# Designing a minibinder against GreA

The target is GreA from Fodinibius sp., a bacterial factor that helps RNA polymerase cleave its transcript and resume stalled transcription.

Target sequence, which may be one domain of the protein: MSNVILRDTYNVLVNKIKELKKEVRENSNQIGEAADFGDLRENAEYKAAKEKQAMLFSTLNRLEPYLTAIIIEKKEIGTEVVSLGTTVKLKDLVTQKVVSYTFVGPVEYELEIYPSIVTYTSPLGKALVGKKKGEFVDIELPKQSSKFLILDIEAAS

Starting binder, 63 residues: MSKEKILKIIEEFEKEIEEQGDEIELQGMKYLLLNIMAKNPDDEELKERIKKAIEKYEKRKNQ

Co-folded model of the target and the binder:
């Protein structure tokens, strides 16, 4: 999916993959111990260990490919438009409150690297991506409409 | 960012276009490349290369 990843994301990912591989090894031992019983179909421990194995492999298959992604360093993040790795400062023109969001991809979201985020797939993210400082952004949600002014775009820290 | 690294990003973008990658992710890569172009105002060859890649994306999107 993403062919690029932020440096901070990569650093967290490496540790997460190490942890997952350790869990795979422990889970493999649990499966082997449970398999030594003669009736594998009715062994609750065997069934639970196999279910955990499926979850671990699913997570690894989703995350491990990002280890070969192109790493974007903090100083390399451009701020002409809202994109991956930018933090956008917004003024809500209805409430007059100022909020900030960091624009992230799926890996950054899953690893919970940043505190206040927006993703490509959210209504706010779709409205923000590609916008410049000084532009207005209209967001129409089922029960509310909001208008924001983009005050500033910075590289995420 | 090195010119070699920028070219790798462009090539990955073009590869995703040809492999019919996710539209939202392709749009995100487009804007990453626009930011790279803005940070390299004096490199006309690089800017033209990025513009060609984005044009390829836009043609696919409109079909």
């Amino acid at each position: 999916m993403s062919n690029v990843i932020l440096r901070d994301t990569y650093n967290v990912l490496v540790n997460k993959i190490k942890e997952l591989k350790k869990e795979v090894r422990e889970n493999s031992n649990q499966i082997g111990e449970a398999a030594d019983f003669g009736d594998l179909r009715e062994n609750a421990e065997y069934k639970a260990a196999k279910e955990k194995q499926a979850m671990l492999f699913s997570t690894l298959n989703r995350l491990e490919p990002y280890l070969t992604a192109i790493i974007i360093e903090k100083k390399e993040i451009g701020t002409e438009v809202v994109s991956l790795g930018t933090t956008v400062k917004l003024k809500d023109l209805v409430t007059q409150k100022v909020v900030s969001y960091t624009f992230v991809g799926p890996v950054e979201y899953e690893l919970e690297i940043y505190p206040s985020i927006v993703t490509y797939t959210s209504p706010l993210g779709k409205a923000l991506v590609g916008k410049k400082k000084g532009e207005f952004v209209d967001i129409e949600l089922p029960k509310q409409s909001s208008k924001f002014l983009i005050l500033d775009i910075e590289a995420a820290s | 960012m090195s010119k070699e690294k920028i070219l790798k990003i462009i090539e990955e973008f073009e590869k995703e276009i040809e492999e019919q990658g996710d539209e939202i992710e392709l749009q995100g890569m487009k804007y990453l490349l626009l930011n790279i172009m803005a940070k390299n105002p004096d490199d006309e060859e690089l800017k033209e290369r990025i513009k060609k890649a984005i044009e390829k994306y836009e043609k696919r999107k409109n079909q």

The site is built mostly from strands and loops. Helix 1 of the binder lies against target N3, I70, I71 and E76. Helix 2 meets the target loop from G78 to S83, along with V4, Y120, V129 and G130.

All structures here are computed, as is every verdict on whether binding rises, falls or holds; nothing is measured. Each variant makes one substitution in the working design, the best so far, and is compared with it.

## Along helix 2

I24A is predicted to bind better. The binder's isoleucine rests on target Y120, while alanine reaches both Y120 and T121, although binder E16 loses touch with target N3. The smaller side chain may let the helix settle closer. I24A enters the working design.

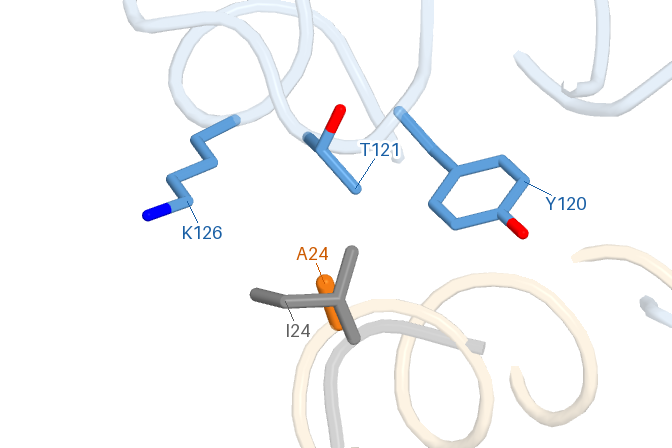
I24A beside target Y120, T121 and K126, with the old side chain gray, the new one orange and target residues blue. The close-ups each come from a single predicted structure, whose polar contacts are dashed; the discussion ignores those that don't recur across predictions.

Y31V is a far poorer predicted binder. The binder's tyrosine spans target V81, V129 and G130. Valine keeps V129 and meets S83 but gives up the others, probably because it is too short to cover this largely nonpolar patch. Contacts shift elsewhere too, and binder N35 loses its hydrogen bond to the backbone of target E80.

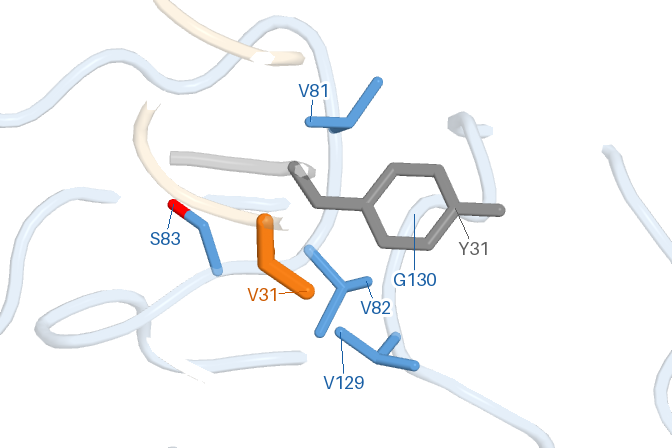
Y31V with target V81, V82, S83, V129 and G130.

## The N-terminus and helix 1

With M1K, the design is predicted to bind much worse. The binder's methionine lies against target E76, so lysine might seem a natural charge partner. However, the variant cannot be placed reliably on the target, leaving no contacts to explain the loss.

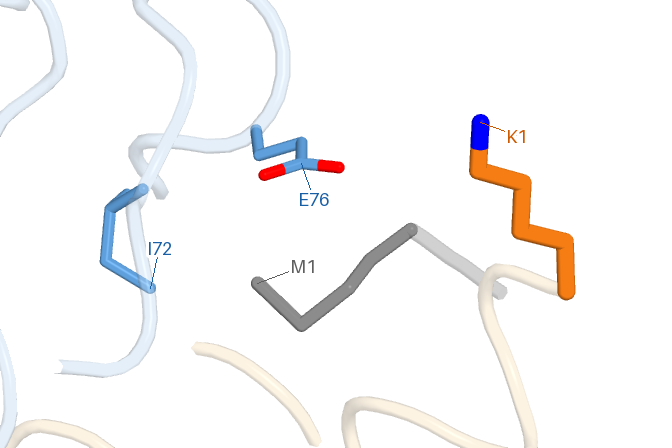
M1K, laid onto the earlier design's pose, near target I72 and E76.

K8Q makes a poorer predicted binder. In helix 1, lysine only grazes target I70, whereas glutamine packs against it. The substitution removes a positive charge, but the contacts do not account for the decline.

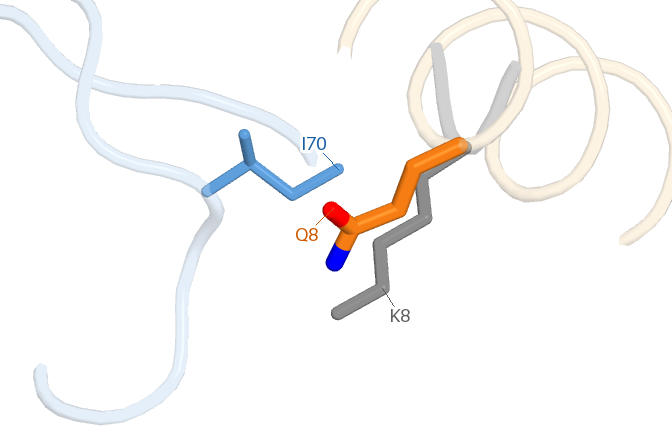
K8Q next to target I70.

## Helix 2 and the target's loops

N35F is predicted to bind far worse, and its position on the target becomes uncertain. The binder's asparagine hydrogen-bonds to S83 and to the backbone of G78, E80 and V81 on the target. An amide can both donate and accept hydrogen bonds, which suits an exposed loop backbone. Phenylalanine's ring can replace none of these bonds and adds bulk, the likely reasons for the loss.

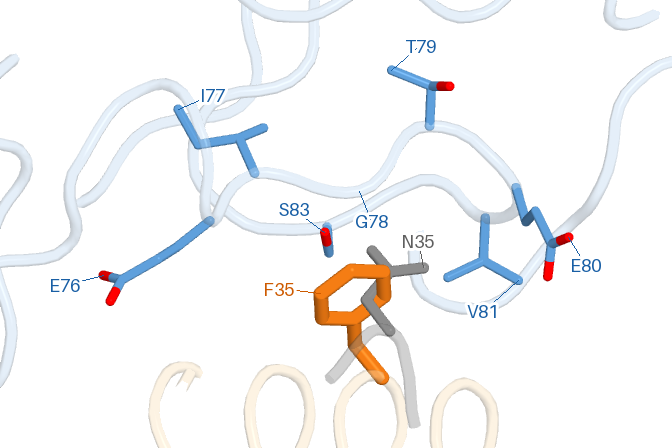
N35F with target E76, I77, G78, T79, E80, V81 and S83.

Predicted binding is worse with A38Q. The binder's alanine sits against target E80, but glutamine only brushes E80, V81 and K132. A longer polar side chain seems to trade a snug contact for loose ones.

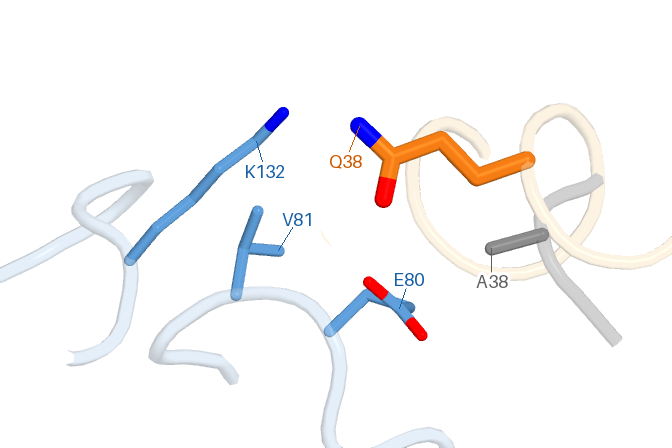
A38Q near target E80, V81 and K132.

L32I is also a poorer predicted binder. Leucine, on helix 2, lightly touches target V4 and S83, and isoleucine packs on L84 instead. Although that pairing looks reasonable, isoleucine branches closer to the backbone and may fit this helical position less well.

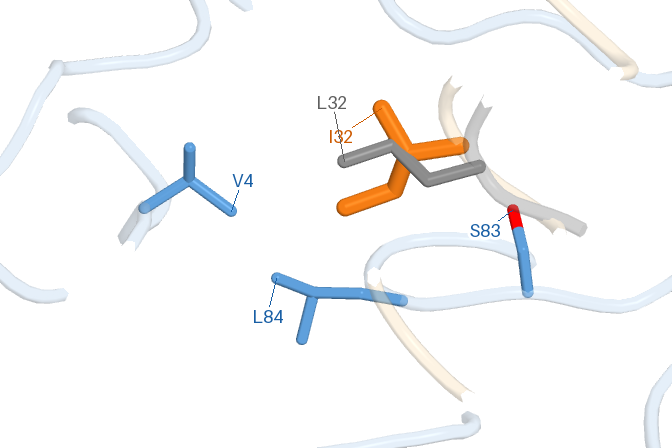
L32I among target V4, S83 and L84.

Q27W is predicted to bind worse. The binder's glutamine contacts target V129, and tryptophan adds K126. Other contacts form, but binder Y31 leaves target V81, binder K39 leaves G78, and binder E12 loses its hydrogen bond to N3. The large ring may gain its local contact by displacing the rest of the interface.

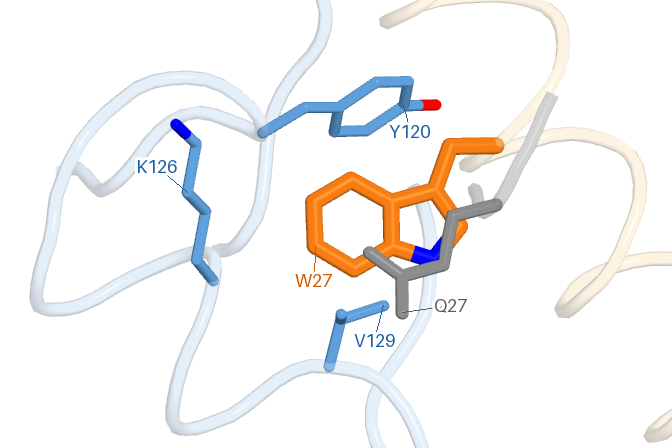
Q27W with target Y120, K126 and V129.

## Position 1 and target E76

M1W is a much poorer predicted binder. Tryptophan keeps methionine's contact with target E76, adds I72 and hydrogen-bonds to the E76 backbone. These apparent gains do not explain the result, a reminder that a richer set of contacts need not mean better predicted binding.

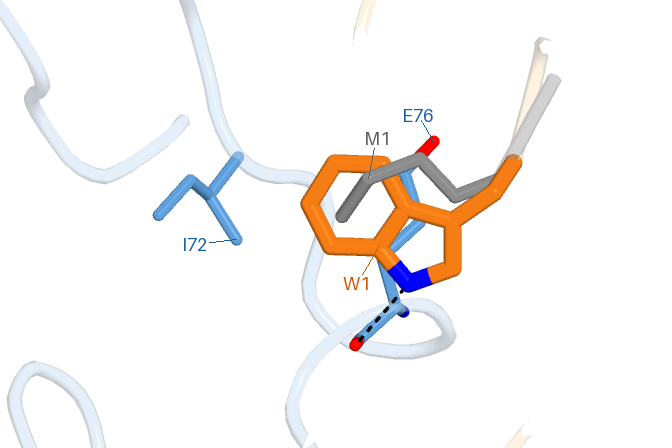
M1W beside target I72 and E76.

M1F is predicted to bind worse, though by less than M1W. Phenylalanine likewise extends the contact from target E76 to I72. Since lysine and both rings fall short, the position may prefer methionine's combination of flexibility and neutrality.

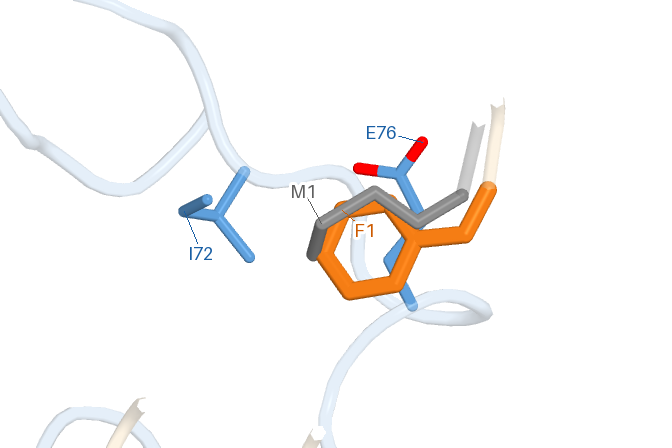
M1F beside target I72 and E76.

## The contact face of helix 2

A38R is predicted to bind much worse. Where the binder's alanine packs on target E80, arginine hardly reaches it and forms no salt bridge. Binder L32 gains target I72, but binder N35 loses its hydrogen bonds to the G78 and E80 backbone, and binder K5 no longer packs on E76. Together with A38Q, this suggests there is little room for a long side chain.

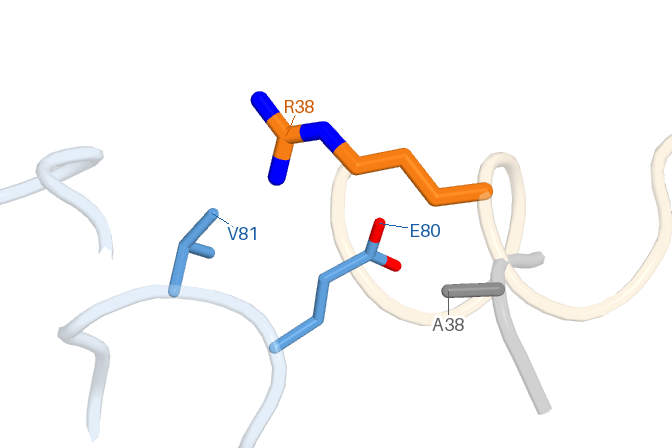
A38R near target E80 and V81.

G28A gives a far better predicted binder. The binder's glycine has no lasting contact with the target, whereas alanine's methyl group packs on Y120, one helical turn from binder A24. It probably fills a small gap, and alanine also favors a helix more than glycine does. The working design now carries I24A and G28A.

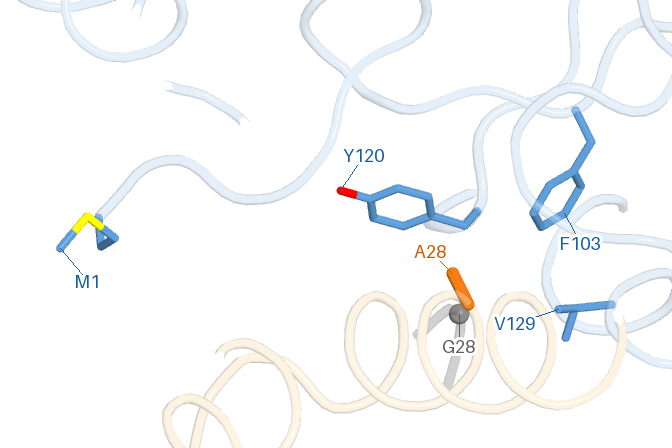
G28A with target M1, F103, Y120 and V129.

## Around the target's I70–G78 segment

In this new background, M1F is again predicted to bind worse. Phenylalanine now contacts only target E76, as methionine does, while binder L32 picks up I72. The contacts offer no clear cause, but the preference for methionine holds in both backgrounds.

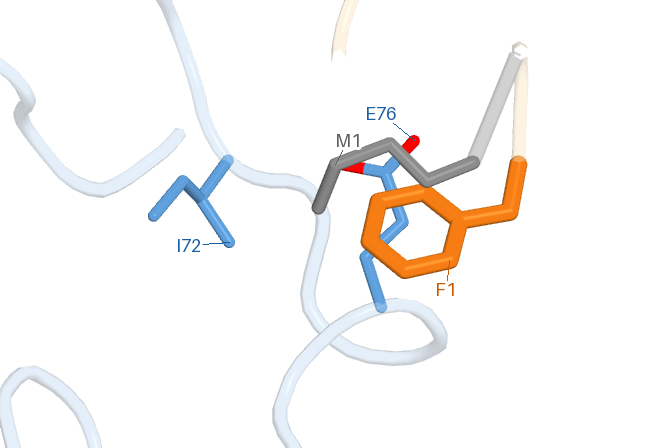
M1F in the G28A background, near target I72 and E76.

I9V leaves predicted binding about the same. Both side chains pack from helix 1 onto target V4 and I70, so the shorter one seems sufficient for this hydrophobic contact. Elsewhere, binder M1 gains target I72 and binder L32 and N35 gain I77, while binder K39 loses K75 and G78. The working design keeps isoleucine.

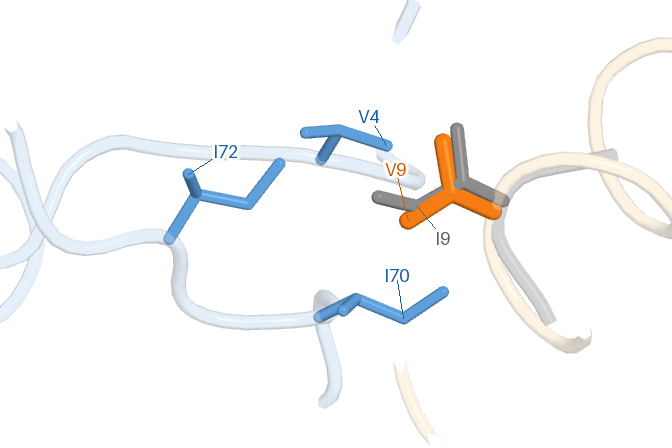
I9V with target V4, I70 and I72.

K39Q is predicted to bind about as well as the working design. On helix 2, lysine hydrogen-bonds to the backbone of target K75, and glutamine bonds to that of E76 instead; both lie against G78. A hydrogen-bond donor appears to be enough here, with or without a charge. Lysine is retained.

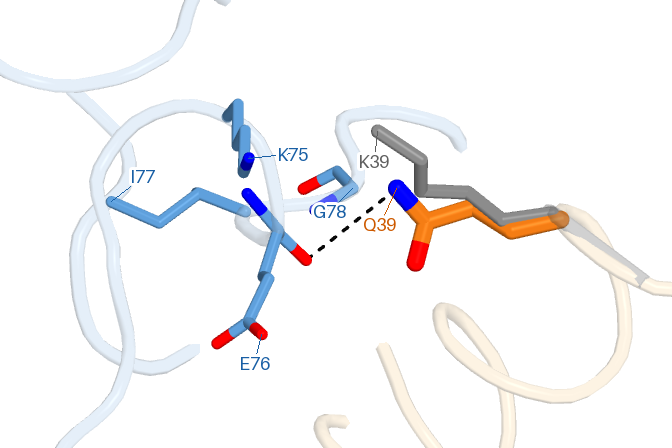
K39Q alongside target K75, E76, I77 and G78.

With K8H, predicted binding is essentially unchanged. Histidine turns lysine's glancing contact with target I70 into packing, and binder A28 gains target L84. Glutamine also packed on I70, in the earlier background, so closer contact there does not itself seem to help. K8H is not carried forward.

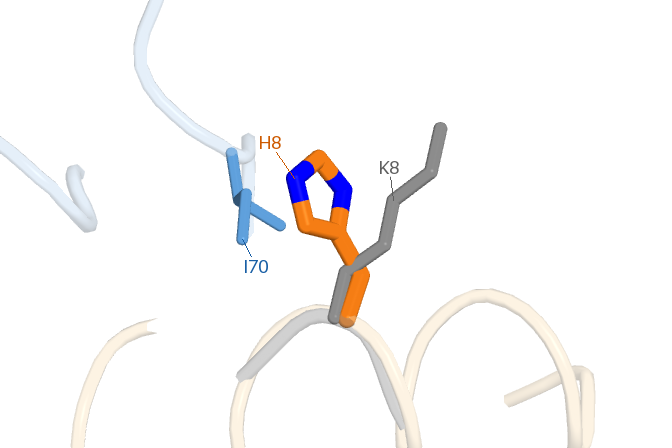
K8H next to target I70.

## What this target wants

The best design combines I24A and G28A. It is predicted to bind far better than the starting design, and its interface is modelled with confidence.

Final sequence: MSKEKILKIIEEFEKEIEEQGDEAELQAMKYLLLNIMAKNPDDEELKERIKKAIEKYEKRKNQ

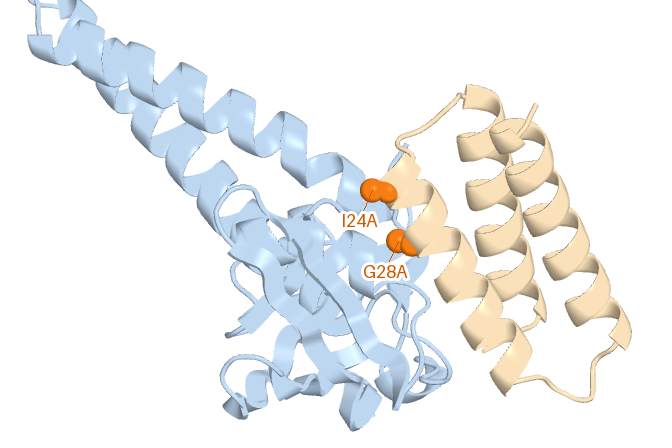
The final complex, with the target pale blue, the binder pale orange and the side chains that differ from the start as orange spheres.

The predictions favor a close fit along helix 2. Alanine suits binder positions 24 and 28, facing target Y120, and position 38, facing E80. Binder Y31 supplies a broad ring across target V81, V129 and G130. Binder N35 supplies a compact amide for the loop from G78 to S83, and position 39 accepts lysine or glutamine as a donor to the target backbone.

On the binder's first helix, position 9 takes isoleucine or valine against target V4 and I70, and position 8 takes lysine or histidine. Binder K5 makes a salt bridge to target E76 and a hydrogen bond to the I71 backbone, though no variant tests its importance. Methionine is the favored residue among those tried at binder position 1.

The predictions argue against lysine or aromatic rings at binder position 1, glutamine at 8, tryptophan at 27, valine at 31, isoleucine at 32, phenylalanine at 35 and long side chains at 38. They favor small side chains where the helix runs close to the target, with the tyrosine's packing and the asparagine's hydrogen bonds left intact.